A binder for this site on the murein DD-endopeptidase MepM from Nitrososphaerota had a mixed surface to deal with. Aromatic and aliphatic side chains, which gain from being buried, lay among charged and polar groups, which need new partners once their water is stripped away. The binder here was a 122-residue nanobody. All structures and effects below were predicted, and none came from measurement.

Target sequence: MSSKNSYSLPILKRLITRIDRTSSPAHVGKLKNAVDFLAPIGTPVLAAAEGVVTYVEDRYNIGGPDFSYQKFSNFIVLRHSNDEFSRYDHLNCQSSKVKVNQRVRCGEHIANVGMTGFTFVPHLHFQVFVFTGPNIWVDYVTLAISFVEDV

Starting nanobody: EVQLLESGGGEVQPGGSLRLSCAASGFTFSNYIMSWYRQAPGKQREWVSTILADGFKQYAESVKGRFTISRDNAKNTLYLQMSSLRAEDTAVYYCAKVTLGGYGFYGTTYSWGQGTLVTVKP

Predicted complex (target, then binder):
């Protein structure tokens, strides 16, 4: 299932070291459509579309290559048109430039790449998803992302 | 300490209405996703409705069109307006604070209130 919205890259293309769609151990099941953008710690993370900030977690400074670290991921969630959501994970400690309920423009600097949570290398874990009902609100499916430009 | 205190439950006839409230303290209420769950005797706790921080709402199919979730961020209060109540709506209703987990939502947790009993008489 593909996204209805078109999304810009969440990192400036020239700053991306590598794009990884299918080889990450975390990209299975519901996460199969997630995209990893490898980039140095501190690289600006950009809102992939205009929307509203629905959730922010940026307090952790802990990351590692074991699954037990996953609870320490920093992340932002945005809500976009067509009830699509984007999620930006592994953000650097205290790097959020936005607050819950803030409106953002496409391309706005919202946080920085980090290495928090379950990760092997500095990167941004990026996914577009929809919540599925009538079950528990956190149930979701990831969408195949329609990017504005080829990636 | 997170505290959630539900109120507004009671007995009602079929077709009646009730408004549940949940007073929240111990966290920045406006930053969090909030939900209502319910548990009928002998049943598993089931999801009823969720409201995002920005007011976006979702409902279980069984209550859609009859229940309205809302929040007042200035008063740190979550509401559930219930109408057209049916016998199968009889349950203890719980307010929940949702703390989203890491990527893939793994480790998402819930902080629960004590619950308020709604009884729809046969």
């Amino acid at each position: 299932m593909s996204s209805k919205n078109s999304y810009s890259l969440p990192i400036l293309k020239r700053l991306i070291t590598r794009i990884d769609r299918t080889s990450s151990p975390a990209h299975v099941g519901k996460l199969k459509n997630a995209v990893d953008f490898l980039a140095p710690i501190g690289t600006p993370v950009l809102a992939a579309a205009e929307g509203v900030v629905t959730y922010v977690e940026d307090r952790y400074n802990i990351g590692g290559p074991d699954f037990s670290y996953q609870k320490f991921s920093n992340f932002i969630v945005l809500r976009h048109s067509n009830d699509e959501f984007s999620r930006y994970d592994h953000l650097n400690c205290q790097s959020s430039k936005v607050k819950v309920n803030q409106r953002v423009r496409c391309g706005e600097h919202i946080a920085n790449v980090g290495m928090t949570g379950f990760t092997f290398v500095p990167h941004l874990h990026f996914q577009v998803f929809v919540f599925t009902g009538p079950n528990i609100w956190v149930d979701y499916v990831t969408l195949a992302i329609s990017f504005v430009e080829d990636v | 300490e997170v505290q959630l205190l539900e109120s507004g439950g009671g007995e009602v006839q079929p077709g009646g209405s009730l408004r549940l409230s949940c007073a929240a303290s111990g966290f920045t209420f406006s930053n969090y996703i909030m939900s209502w769950y319910r548990q009928a005797p002998g049943k598993q706790r089931e999801w009823v409705s969720t409201i995002l921080a920005d007011g976006f709402k979702q409902y279980a199919e069984s209550v859609k069109g009859r229940f309205t979730i809302s929040r007042d961020n200035a008063k740190n209060t979550l509401y559930l307006q219930m109408s057209s109540l049916r016998a199968e709506d009889t349950a203890v209703y719980y307010c929940a604070k949702v703390t989203l987990g890491g990527y893939g939502f793994y480790g998402t947790t819930y902080s629960w209130g004590q619950g308020t009993l709604v009884t729809v008489k046969p």

Numbering runs sequentially along each chain, without an antibody scheme. In the starting model, the nanobody's CDR1 and CDR2 lay against target strands carrying Y55, R79 and F85. Framework W47 met the target loop at P134, and CDR3 reached toward target H90, H125 and Y140. Each mutant was made from the parent sequence, meaning the best design up to that point.

The first mutant carried L52R, F56Y and Y59F in CDR2. L52 had rested on target F85 and W137, and F56 on target R79, D83 and F85, while Y59 had no consistent partner. The variant was expected to bind far more weakly than the parent sequence, and it had no reliable pose. Putting arginine against aromatic rings near another arginine may have been costly, but the three substitutions could not be separated.

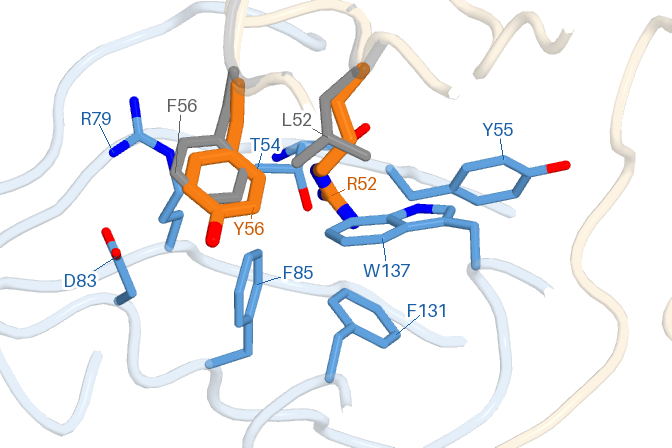
L52R and F56Y are overlaid on the parent pose near target R79, F85 and W137, with old side chains gray, new ones orange and target residues blue. Dashes in these pictures mark polar contacts in a single prediction; a bond that most other predictions lack is treated as absent in the text.

Next came Q58V in CDR2 with G102Y and F105Y in CDR3. Q58 had grazed target F131, the G102 backbone had hydrogen-bonded to target R87, and F105 had leaned on target F129 and Y140. The prediction marked this variant as strongly affinity-lowering. It could not be placed confidently, so crowding by a ring at the former glycine was only one possible cause.

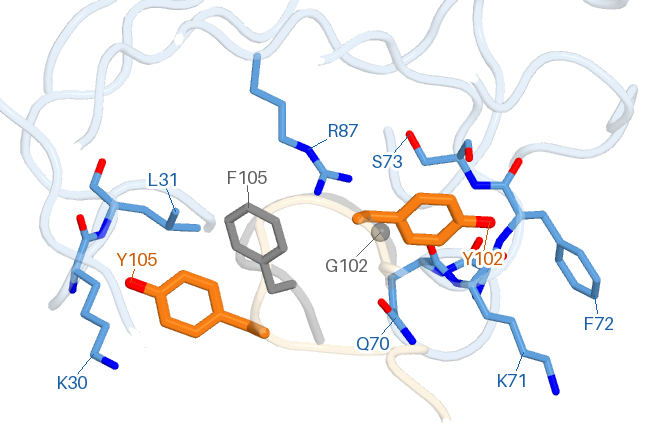
F105Y and G102Y are overlaid on the parent pose near target L31, Q70 and R87.

F105Y was then tried alone, adding a hydroxyl to the ring that lay against target F129 and Y140. In the model, it made the binder far less sticky toward the target. No trustworthy pose emerged. With the rest of the binder unchanged, the hydroxyl may have lacked room or a polar partner.

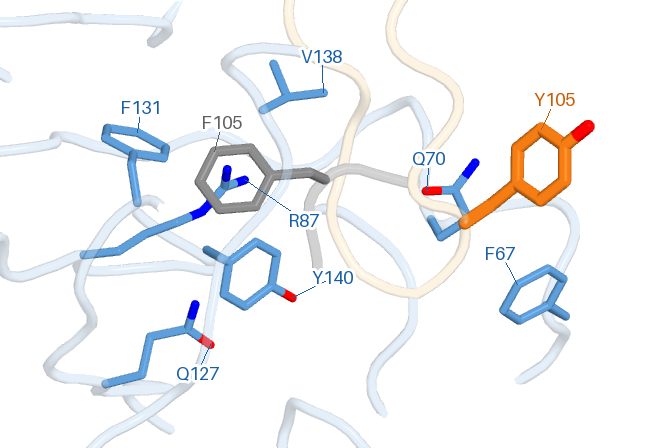
F105Y is overlaid on the parent pose beside target R87, Q127 and Y140.

G102D put an acid on the CDR3 glycine whose backbone bonded to target R87. Binding was predicted to be weaker than for the parent sequence. The pose was uncertain, leaving no evidence of a salt bridge to that arginine. The loop may have needed glycine's small size or backbone freedom.

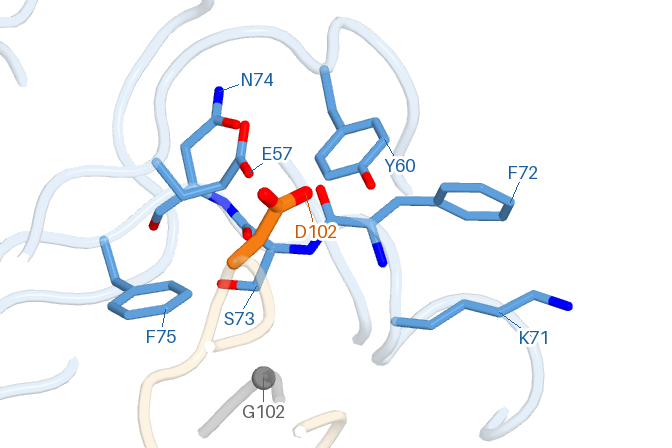
G102D is overlaid on the parent pose near target E57, K71 and F75.

Another mutant combined T99F, Y106W and Y110F in CDR3. T99 had brushed target Y55, Y106 had sat against target F67 and Q70, and Y110 had made no lasting contact. The combination was computed to lower affinity sharply. Two enlarged side chains might have crowded the loop, though there was no dependable pose to check this against.

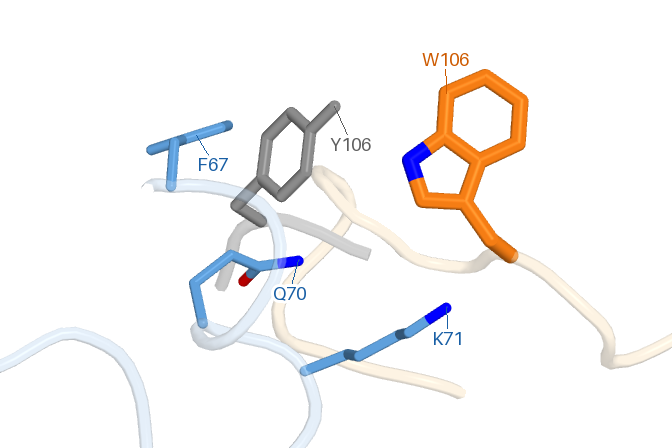
Y106W is overlaid on the parent pose beside target F67, Q70 and K71.

L100I, Y103E and Y106M also changed CDR3. L100 had contacted target Y55 and F75, with a backbone hydrogen bond to the former. Y103 had nestled among target residues including L31, D89, H90 and H125, and Y106 against target F67 and Q70. The modelled binder became less sticky and had no clear placement. Swapping a well-surrounded ring for a carboxylate beside target D89 was a plausible contributor.

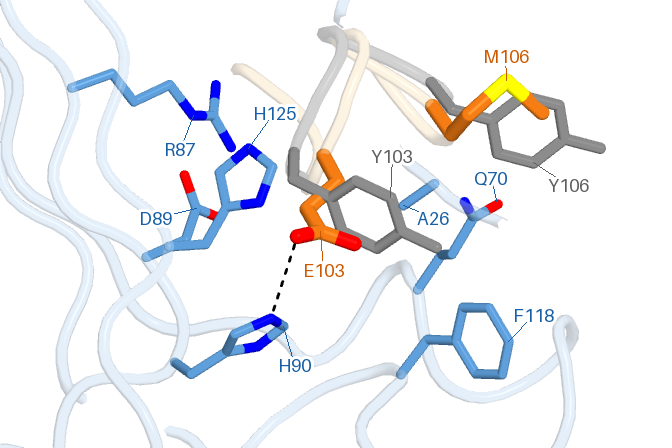
Y103E and Y106M are shown with target Q70, D89, H90 and H125.

G104W replaced the CDR3 glycine whose backbone hydrogen-bonded to target Y140. This variant was expected to bind more weakly than the parent sequence. Its contacts could not be assigned with confidence, but an indole may have been too bulky for that stretch of loop.

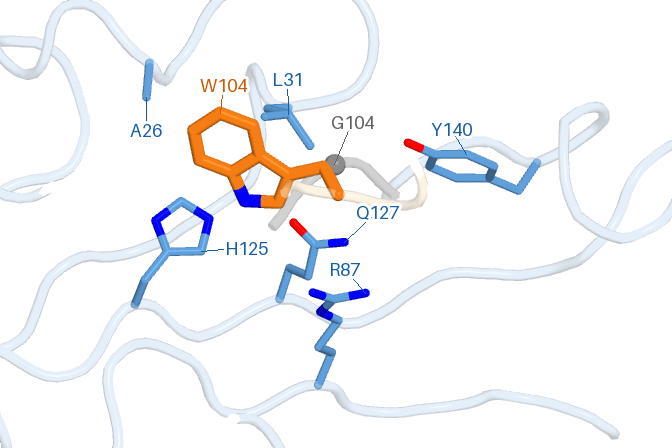
G104W is shown with target L31, R87, H125 and Y140.

F105I exchanged the ring against target F129 and Y140 for a branched aliphatic side chain. It was classed as strongly affinity-lowering in the prediction, with no settled pose. Hydrophobicity alone was apparently insufficient, and together with F105Y this suggested that the starting arrangement was fitted closely to phenylalanine.

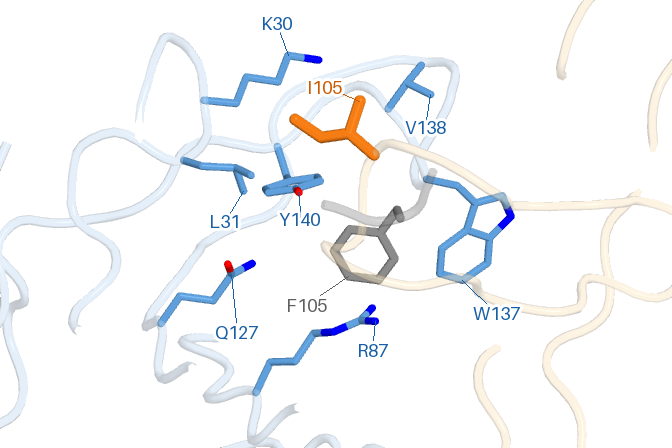
F105I is shown with target R87, V138 and Y140.

The next mutant brought together Q58R, L100P and F105Y. Q58 had only skimmed target F131, L100 had engaged target Y55 and F75, and F105 had lain on target F129 and Y140. In the model, these substitutions made the binder far stickier, and the mutant became the parent sequence.

The pose shifted. R58 now lay against target F131. P100 lost the backbone bond but covered target Y55, F75 and W137. Y105 moved among target L31, R87, D89 and H125 and hydrogen-bonded to H90. Binder T50 gained a hydrogen bond to the target P134 backbone, and binder T108 one to target N135. Binder I33 traded target Y55 for I136, while binder W47 lost target I136 and binder G101 lost its bond to target R87.

Proline restricts the backbone and may have favored a loop shape in which the tyrosine found a polar partner. That would explain why F105Y had fared so differently alone, although no single substitution could be given the credit.

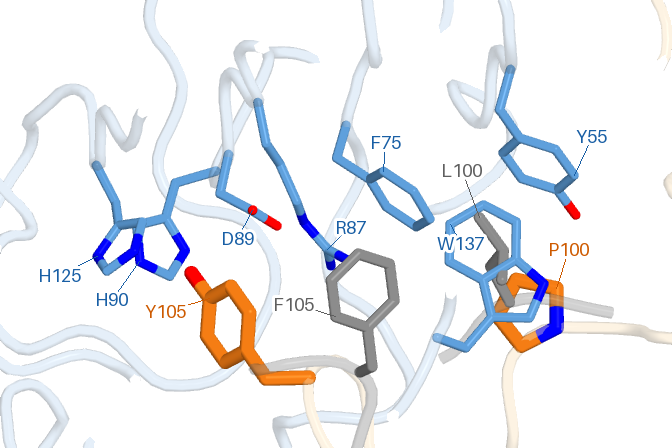
F105Y and L100P are shown with target Y55, F75, H90 and W137.

On this new background, D54M changed a CDR2 residue that had touched target V52, formed a salt bridge with target R79 and bonded through its backbone to target N101. Predicted binding was far weaker than for the parent sequence, and no reliable pose was found. Methionine cannot pair with arginine's charge, so the missing salt bridge was the likely reason.

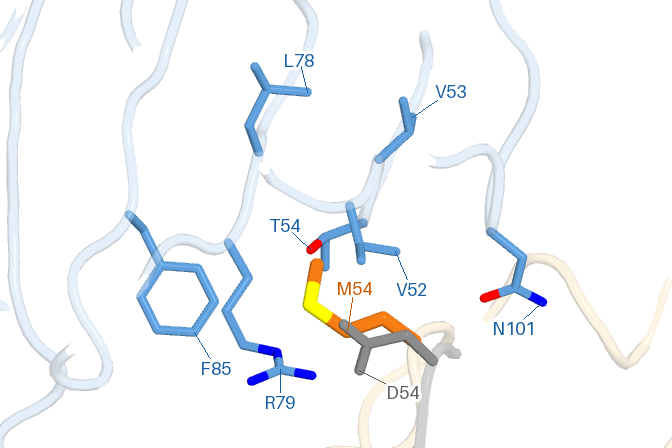
D54M is overlaid on the parent pose near target V52, R79 and N101.

V98F, Y103F and G104E altered CDR3 residues that by then made only glancing contacts: V98 with target N135 and W137, Y103 with target Q70 and K71, and G104 with target Q70 and R87. The variant was computed to be affinity-lowering. F98 pressed against target N135 and W137, F103 reached target D89 and H125, and E104 formed a salt bridge with target K30. However, binder Y105 lost its packing with target L31 and H125, as did binder T108 with target N135. The new contacts may have displaced more useful ones.

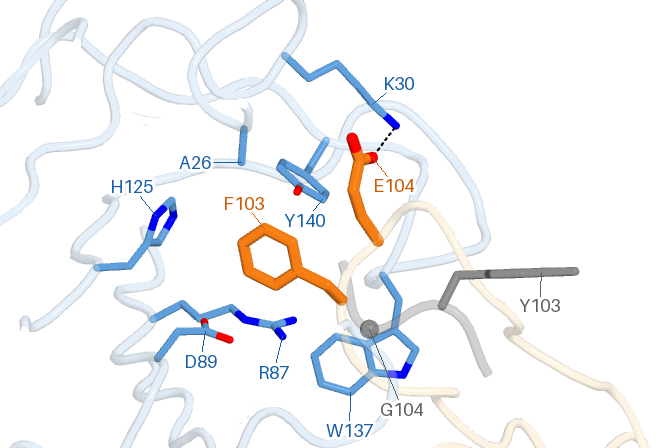
Y103F and G104E are shown near target K30, D89 and H125, with the old binder laid onto the new pose.

D54Y, T99V and G102W came next. D54 had paired with target R79, while T99 had lightly touched target W137 and G102 target K71. The set left the modelled binder much less sticky, without a convincing pose. Losing the acid fitted the D54M result, though the bulky tryptophan could also have contributed.

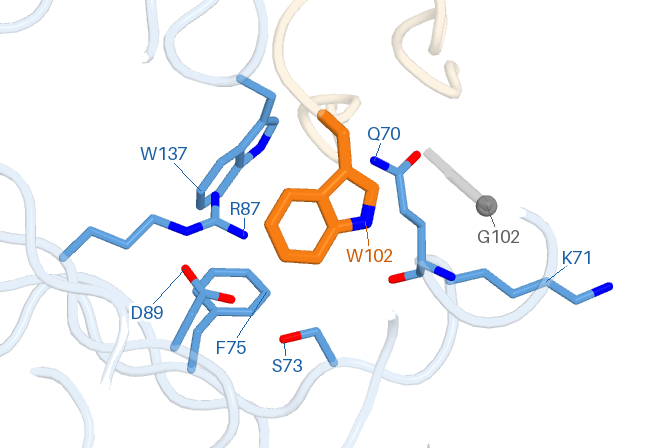
G102W is overlaid on the parent pose near target K71, F75 and W137.

Another mutant spanned the CDRs with I33F, D54N and T99D. I33 had rested on target I136 and W137, D54 had held the salt bridge to target R79, and T99 had sat at the edge of target W137. Binding was expected to be far weaker than for the parent sequence, and the pose was unresolved. Asparagine keeps roughly the shape of aspartate without its charge, which again pointed to the salt bridge, but either accompanying substitution might have disturbed the packing around target W137.

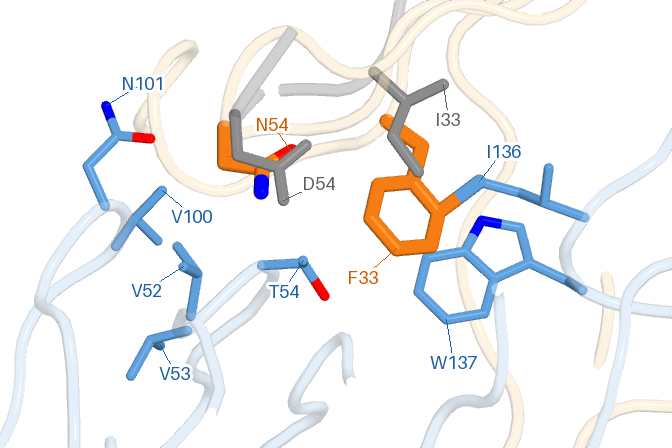
D54N and I33F are shown with target V52, N101, I136 and W137.

L52T shortened the CDR2 leucine that now lay against target F85 and F131. The prediction labelled it affinity-lowering. T52 contacted target T54 instead, binder F56 picked up target F131, and binder D54 swapped its backbone bond to target N101 for a hydrogen bond to target T54. The smaller, more polar threonine probably covered the aromatic patch less well.

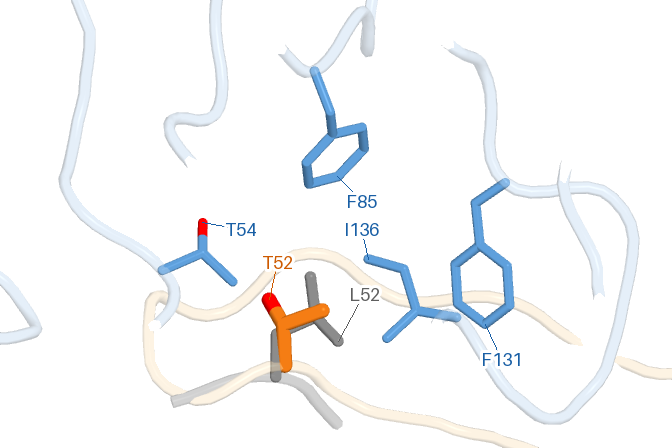
L52T is shown with target T54, F85, F131 and I136.

A53G removed a methyl group from the CDR2 residue whose backbone hydrogen-bonded to target N101. In the model, it rendered the binder stickier, and this mutant became the parent sequence. G53 only brushed target T54, V100 and N101, while binder D54 gained a hydrogen bond to target T54 and lost its backbone bond to target N101. The same exchange had accompanied L52T, so it could not explain the gain alone. Glycine may have let the turn relax while leucine kept its packing.

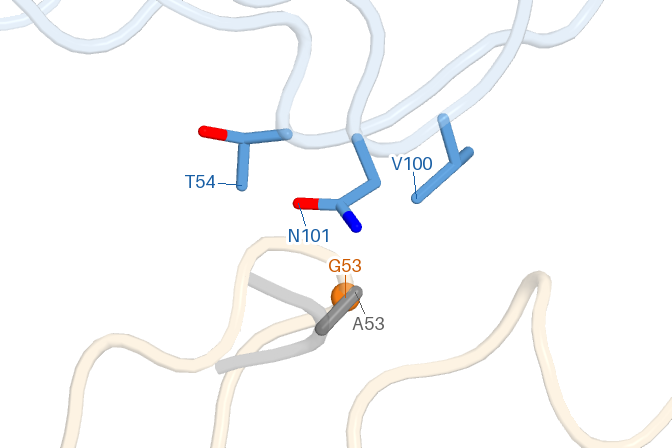
A53G is shown with target T54, V100 and N101.

Y32D in CDR1 was then combined with Y106R and G107N in CDR3. Y32 had leaned on target Y55, Y106 no longer had a steady partner, and G107 had grazed target W137 and V138. The variant was predicted to bind more weakly than the parent sequence. D32 scarcely reached target Y55, R106 found no regular contact, and N107 hydrogen-bonded to target Q70, which lost its packing with binder Y103. New packing elsewhere, on target V100 and W137, apparently failed to make up for the lost aromatic contacts.

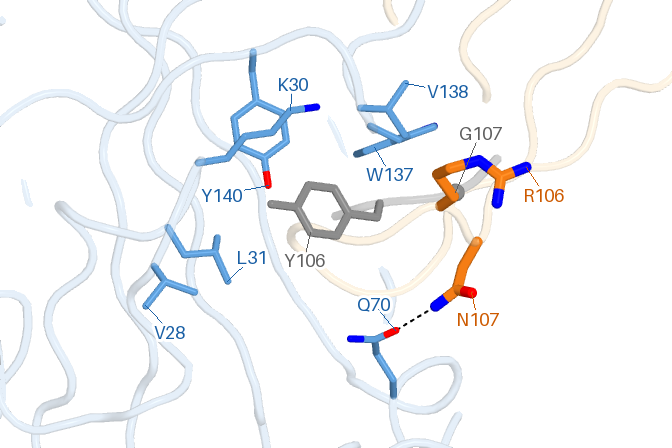
Y106R and G107N are shown with target Q70, W137 and V138.

The best design overall carried A53G, Q58R, L100P and F105Y. It had a confidently modelled interface and was predicted to bind far better than the starting nanobody.

Final sequence: EVQLLESGGGEVQPGGSLRLSCAASGFTFSNYIMSWYRQAPGKQREWVSTILGDGFKRYAESVKGRFTISRDNAKNTLYLQMSSLRAEDTAVYYCAKVTPGGYGYYGTTYSWGQGTLVTVKP

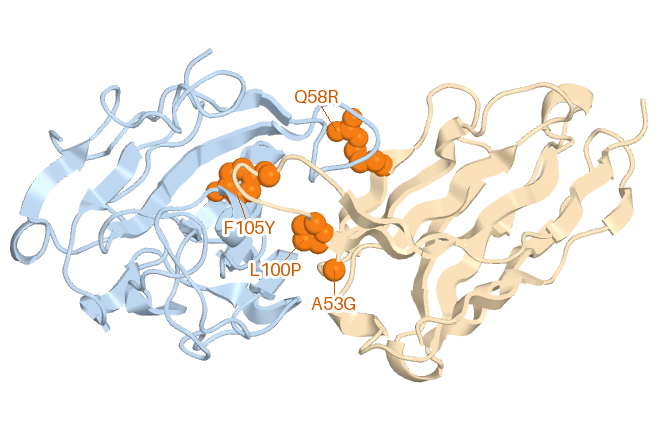
The whole final complex is shown with the target pale blue, the binder pale orange and the side chains that differ from the start as orange spheres.

Taken together, the predictions favored hydrophobic cover for the target's exposed rings. Binder Y32 met target Y55, binder P100 covered target Y55, F75 and W137, and binder I33 also lay on W137. In CDR2, they favored leucine at 52 and an aromatic ring at 56 over target F85, glycine at 53, and aspartate at 54 facing target R79. The target loop from F131 to W137 was held by binder W47 and R58 through packing, and by binder T50, R58, V98, T108 and Y110 through hydrogen bonds. Binder Y103 sat against target L31, Q70 and H90.

The predictions supported keeping binder R58, P100 and Y105 as a set, since they were only ever introduced successfully together and Y105 was not among the final model's steady contacts. They argued against removing the charge at binder position 54 or shrinking 52 to threonine. Mutants with bulky or acidic residues at binder glycines 102 and 104, or acids in place of binder Y32 or Y103, also fell behind, although much of that evidence came from combined substitutions.